A binder for this site on the nucleotidyltransferase domain-containing protein of an unclassified Methylobacterium had to cover mixed chemistry: exposed aromatic and aliphatic side chains on a helix, polar groups along a strand, and an acidic loop.

Target sequence: MSSPVLHRPDLSGPDLPDSETVHAARTFLRHIAGRYPVKETVLFGSRARGTHDADSDVDLAVILNGPAGWRYPIAGEMAEIAFTVMLETGILVQAVPLWEDEFDRPETFSNPGLIAAIKRDGVRL

Starting minibinder, 88 residues: SPFTPIEQALLRELERLFGRIRKKLQKVIEEIDKLAEAAKKLPGSQDPAAIEAVLQEFRRRRKEAFLASKGDIDAARAVAAEIRRRQQ

In silico complex, binder last:
Amino acid sequence: MSSPVLHRPDLSGPDLPDSETVHAARTFLRHIAGRYPVKETVLFGSRARGTHDADSDVDLAVILNGPAGWRYPIAGEMAEIAFTVMLETGILVQAVPLWEDEFDRPETFSNPGLIAAIKRDGVRL
Amino acid sequence: SPFTPIEQALLRELERLFGRIRKKLQKVIEEIDKLAEAAKKLPGSQDPAAIEAVLQEFRRRRKEAFLASKGDIDAARAVAAEIRRRQQ
């Protein structure tokens, strides 16, 4: 049985996000490359659904290998990187660091609805 | 200097805009750092629900700061683009 496939909104052909969204997300990912044990990254939220406007965030789940750790320092570091990306792209990246166990077993996570939304709407990058 | 007087003026404007933007956004980042340091010292601060609430507030404040800076961000990116165009 395959794992659930990340769903995209009702679009024909390739369901790629718009070029500005992809550019901002990939710019952020370039800045974090090698800094964290990233397992996978998933775009979610309105830009993944195609319901966004120009001021919408790029919501990016950054799923890390290993057991859950102390989230505050990573959130702060990612916010510093997102500031640089915002000056380059004009778009606010809101990165959400998650660990694979939280993503794989959301019933044990403090916000299982967030994991459900990511799995429902997410676009793997 | 590889920059003309017009380009030098554009660089000064860019620096001014970046300064205004940085001030707003850096303040929010400093607030999360303070919350993280304070959290190490409090019973119950490691509760996953409490951690999530703080991170949701950080997300909200970052969005507010971004929206408040949007005009300056757009202006800064336009100035940077004009400098690049003149350097070609």

All structures and changes in binding described here were computed, and none was measured.

The first candidate combined L55->V and R59->P in the binder's second helix. L55 had rested against target R71 and Y72, while R59 had formed a salt bridge to target D59 and a backbone hydrogen bond to Q94. Following these mutations, the binder was predicted to bind far less tightly than the starting design. No reliable pose emerged. Proline probably disrupted the helix, though its effect could not be separated from the valine's.

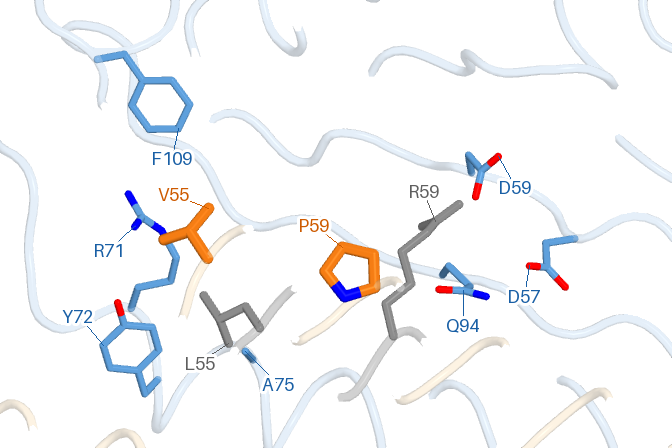
R59->P and L55->V near target D59, R71, Y72 and Q94, with old side chains gray, new ones orange and target residues blue. Each close-up shows one of several predicted models, with close polar atoms joined by dashes; the text follows the consensus of the predictions, so the two can differ.

K63->E, one turn along, replaced a lysine that paired with target D57 and hydrogen-bonded to the backbone of D55. The mutant was expected to bind far less avidly than the incumbent, still the starting design. It could not be placed with confidence, plausibly because the acidic loop repelled the new carboxylate.

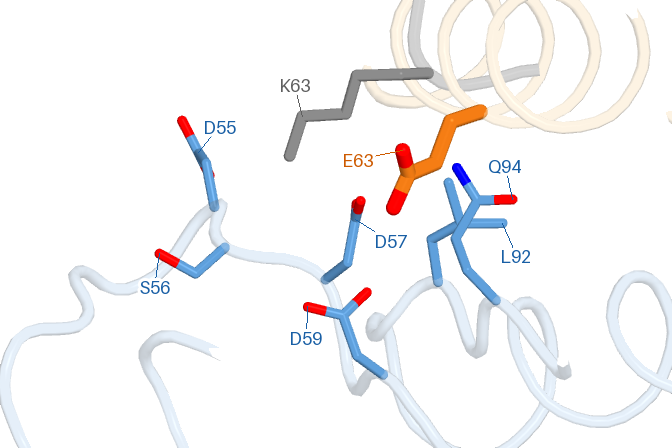
K63->E, laid onto the earlier pose, beside target D55 and D57.

A49->G changed a second-helix residue that only grazed target S110. Its predicted affinity came out about even with the incumbent's. Glycine grazed the same serine, suggesting that the methyl group had contributed little.

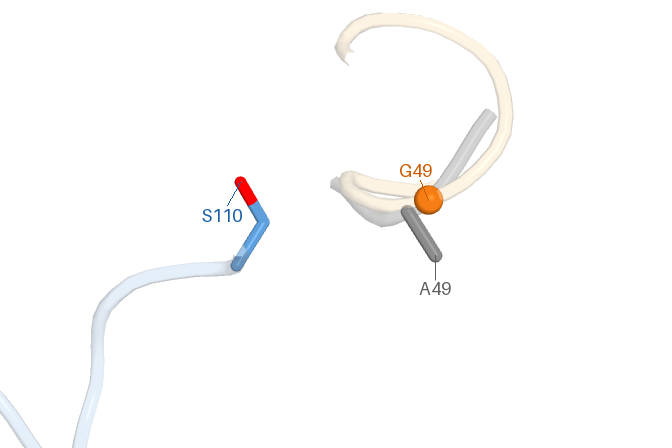
A49->G beside target S110.

Next came R59->K with F66->I, altering the arginine that engaged target D59 and Q94 and a second-helix ring that lay on target M86 and L92. The resulting binder was modelled as binding far less tightly. With no dependable pose, neither mutation could be singled out, although losing the broad aromatic surface was a plausible cost.

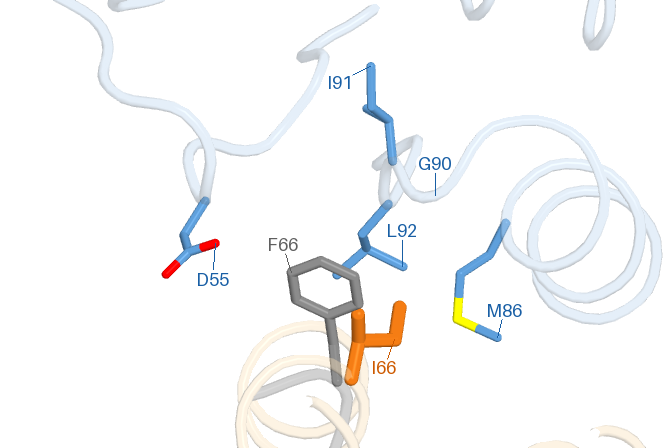
F66->I, laid onto the earlier pose, near target M86 and L92.

Q46->L and R59->H changed a glutamine resting on target W70 and, again, the partner of target D59. This mutant was expected to bind far less avidly, leaving the starting design in place. Leucine still touched W70, and histidine hydrogen-bonded to target Q94 but made no salt bridge. That loss need not have been the cause, since either new side chain might have suited its surroundings poorly.

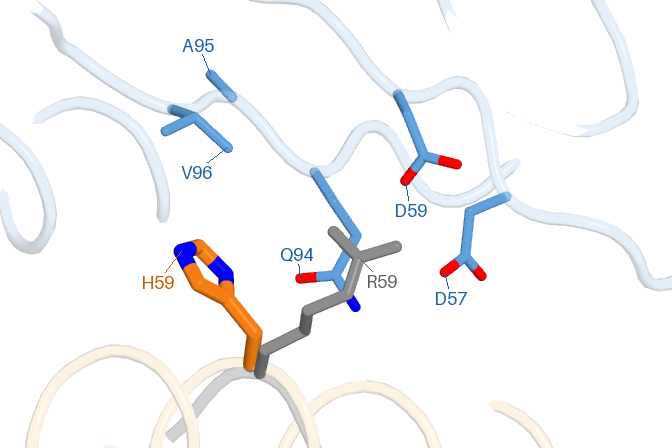
R59->H near target D57, D59 and Q94.

In the first helix, I29->K replaced an isoleucine lying against target A79 and E80. The variant's computed affinity came out ahead, and it became the incumbent. Lysine itself only brushed target Y72 and G76, but binder D33 gained a hydrogen bond to Y72. Meanwhile binder I21 and I51 lost their contacts with target L87 and Y72, respectively, and binder E52 its hydrogen bond to N111. A positive charge may have suited the neighbourhood of target E80 better, or allowed the helix to settle differently.

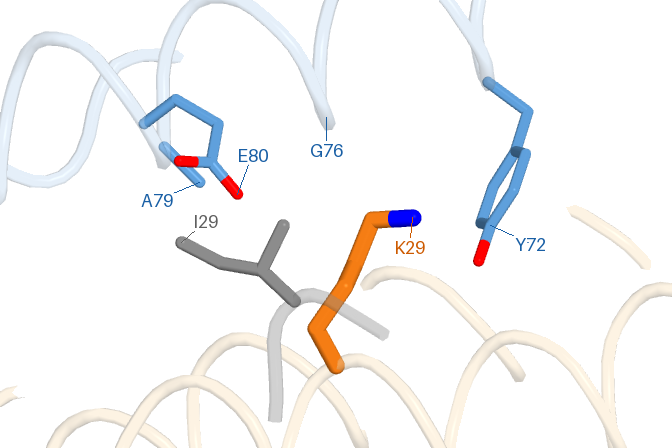
I29->K among target Y72, G76, A79 and E80.

On that background, F66->T removed the ring covering target M86 and L92. Following this mutation, the binder was predicted to hold the target far less tightly. Threonine reached both residues, but a small, polar, beta-branched side chain presumably buried much less of them.

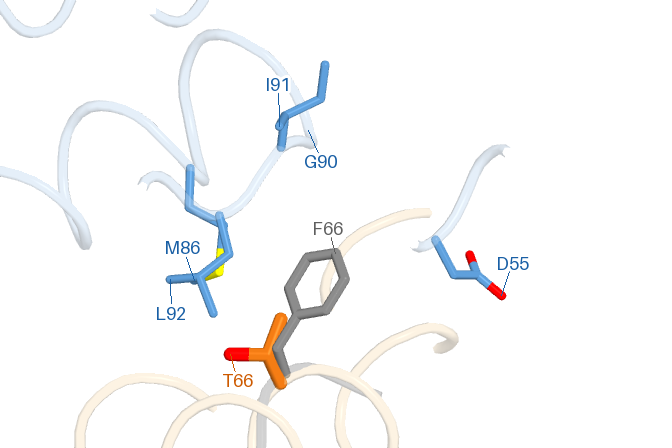
F66->T beside target M86 and L92.

L55->F and R77->M came together in the second helix. The leucine had touched target R71 and Y72, and the arginine had lain along target L87, T89 and G90, hydrogen-bonding to the backbone of E88. The mutant was expected to bind less avidly than the incumbent. Phenylalanine kept R71 but traded Y72 for target A75, V96 and P97, while methionine retained only T89 and G90. Losing the hydrogen bond at the end of the target helix may have hurt, as may the bulkier ring.

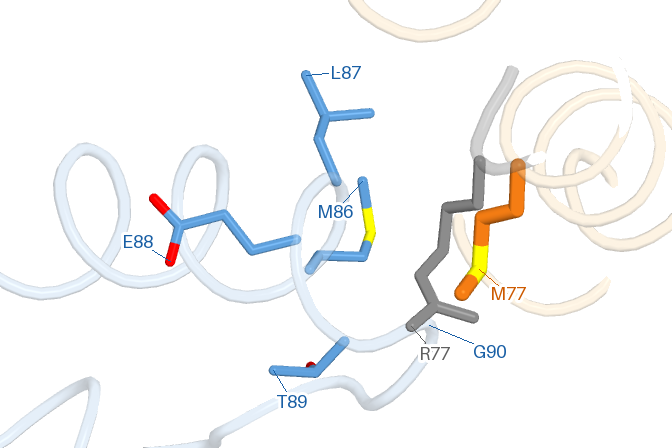
R77->M near target L87, E88, T89 and G90.

Q56->T altered a second-helix glutamine in marginal contact with target N111. Its modelled affinity came out about level, and the incumbent stayed. Threonine made no lasting contact. Among the shifts elsewhere, binder R59 gained target V96 and lost its salt bridge, a hint that this ion pair was dispensable.

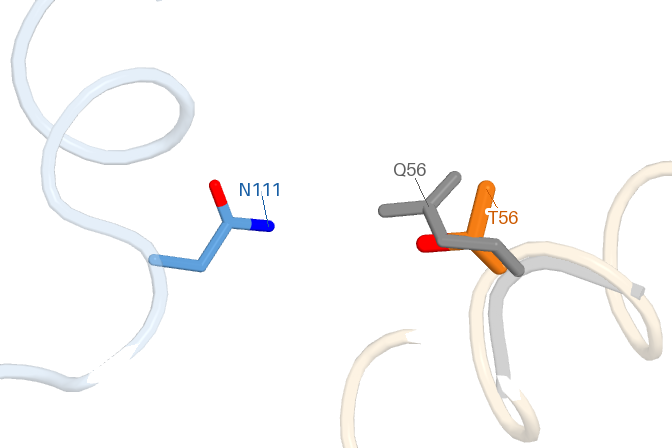
Q56->T beside target N111.

D33->M replaced the first-helix aspartate that hydrogen-bonded to target Y72. After this change, the binder was predicted to bind less tightly. Methionine found no steady partner, and binder I32 also lost its contact with Y72. Binder I51 and V54 moved against that tyrosine, apparently without making up for the polar bond.

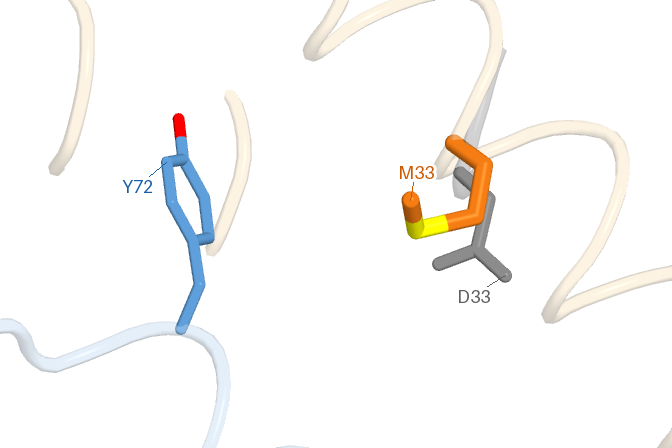
D33->M beside target Y72.

L25->F changed a first-helix leucine that, in the incumbent, leaned on target F83. The mutant was expected to bind more avidly and was carried forward. Phenylalanine spanned target F83 and M86, probably filling the hydrophobic patch more completely. Binder I21 also regained target L87, and binder R62 gained a hydrogen bond to the backbone of target A79.

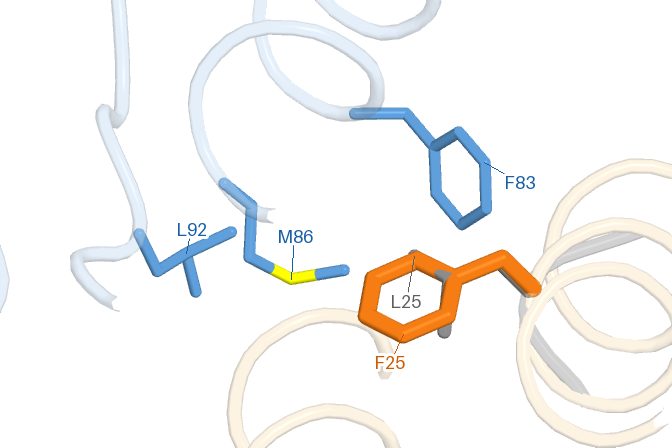
L25->F near target F83, M86 and L92.

K63->S returned to the lysine that engaged target D57 and the D55 backbone. The variant's predicted affinity came out about even, so lysine was retained. Serine hydrogen-bonded to target D57 and Q94. Taken with the glutamate result, this suggested that a neutral donor could serve beside the acidic loop where a negative charge could not.

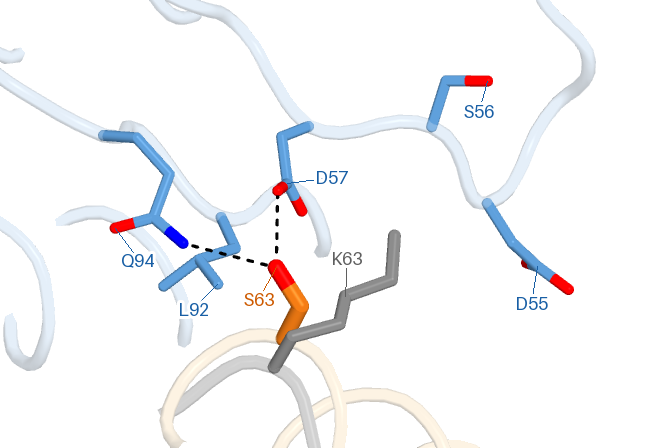
K63->S near target D55, D57 and Q94.

F58->R replaced a second-helix ring sitting on target A79. With this mutation, the binder was computed to bind about as tightly as the incumbent, which stayed. Arginine lay against target Y72 and hydrogen-bonded to it and to the backbone of A75, seemingly a fair exchange of nonpolar contact for polar ones.

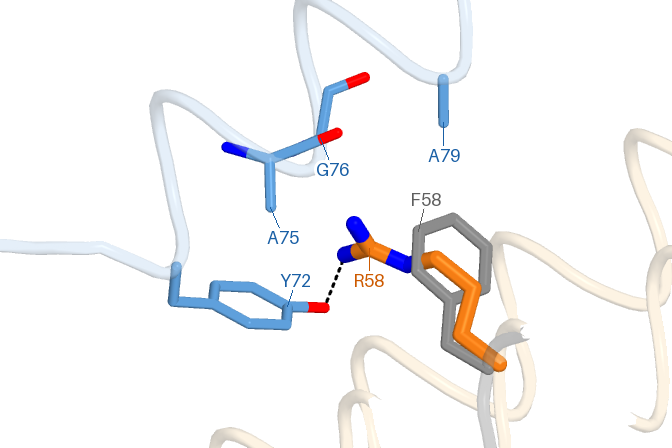
F58->R among target Y72, A75 and A79.

F18->I and D47->R changed a first-helix ring touching target L87 and a second-helix aspartate with no stable target contact. The double mutant was expected to bind more avidly and became the incumbent. Isoleucine kept L87, while arginine lay against target W70, as did binder K40, and binder P48 gained a backbone hydrogen bond to target S110. Cationic side chains often sit favourably on an indole ring, which might explain the gain, but neither mutation was tested alone.

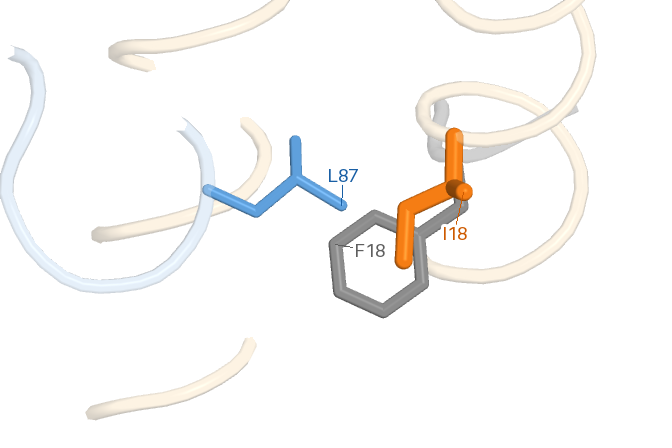
F18->I beside target L87.

K40->R exchanged the first-helix lysine on target W70 for another base. Its computed affinity came out about level, and it was not kept. Arginine touched the same tryptophan, so either long cationic side chain appeared adequate.

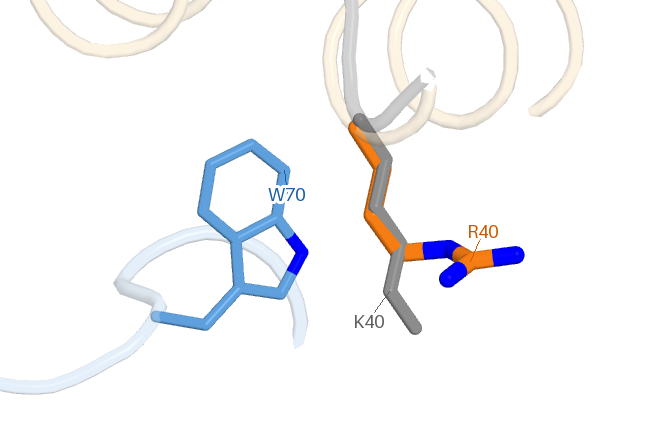
K40->R beside target W70.

R59->M changed, on its own, the arginine contacting target D59 and Q94. Following the mutation, the binder was predicted to bind about as tightly as the incumbent, without displacing it. Methionine gave up the salt bridge, kept the backbone hydrogen bond to Q94, and rested on Q94 and target V96. The charge therefore seemed unnecessary, at least in this background.

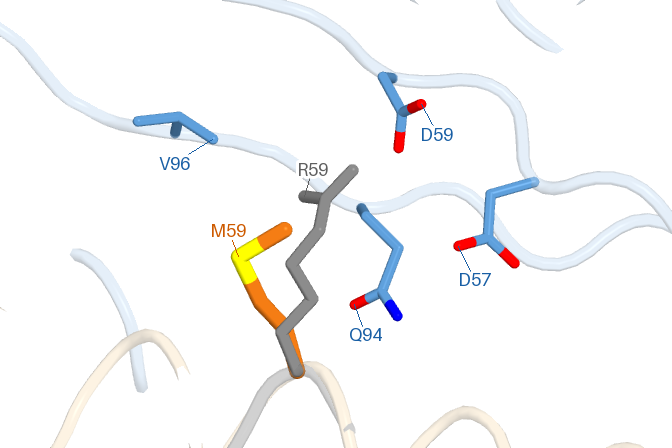
R59->M near target D59, Q94 and V96.

F58->Y with R59->N altered the ring on target A79 and that same arginine. The mutant was expected to bind much as the incumbent did and was not adopted. Tyrosine stayed on A79, and asparagine preserved both the packing and the backbone bond with target Q94, which apparently sufficed. Histidine had kept those too, so the contacts left that earlier pair's large loss unexplained.

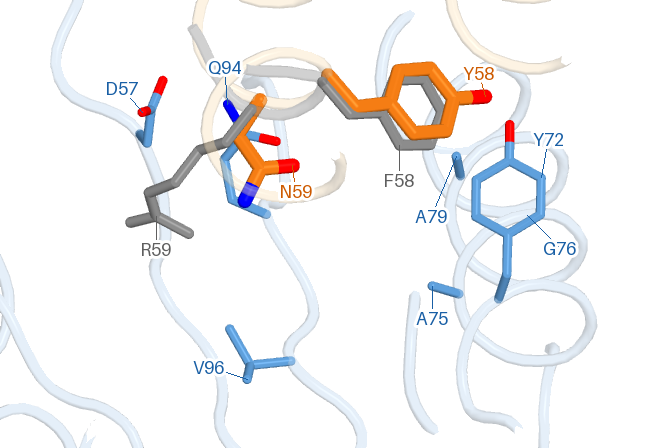
R59->N and F58->Y near target A79, Q94 and V96.

The best design overall carried F18->I, L25->F, I29->K and D47->R. It was predicted to bind far better than the start, with a confidently modelled interface.

Final sequence: SPFTPIEQALLRELERLIGRIRKKFQKVKEEIDKLAEAAKKLPGSQRPAAIEAVLQEFRRRRKEAFLASKGDIDAARAVAAEIRRRQQ

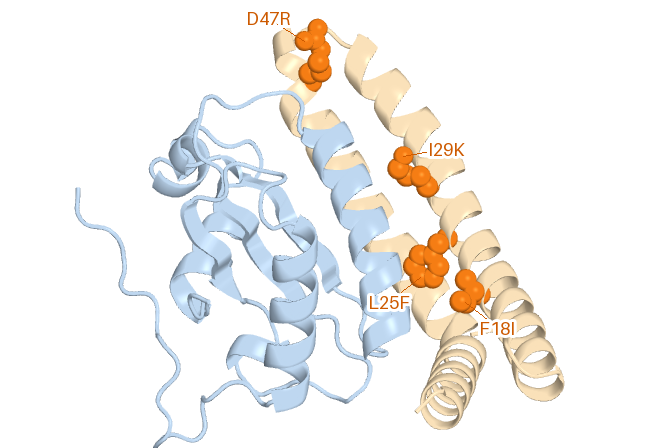
The final complex, with the target pale blue, the binder pale orange and side chains that differ from the start as orange spheres.

The predictions favored broad hydrophobic coverage of target F83, M86, L87 and L92, with phenylalanines at binder positions 25 and 66 and isoleucine sufficient at 18. Near target Y72 they favored a hydrogen-bonding aspartate at binder 33 and lysine over isoleucine at 29. Around target W70, either lysine or arginine served at binder 40, and arginine at 47 was favored in company with I18. Binder L55 and R77 were best retained, although the evidence came only from paired mutations.

There was more latitude at binder 58, which accepted an aromatic ring or arginine, at 59, where methionine or asparagine could maintain contact with target Q94, and at 63, where lysine or serine could engage target D57. The predictions argued against an acid at binder 63, a small side chain at 66 and methionine at 33, and, less directly, against proline within the second helix.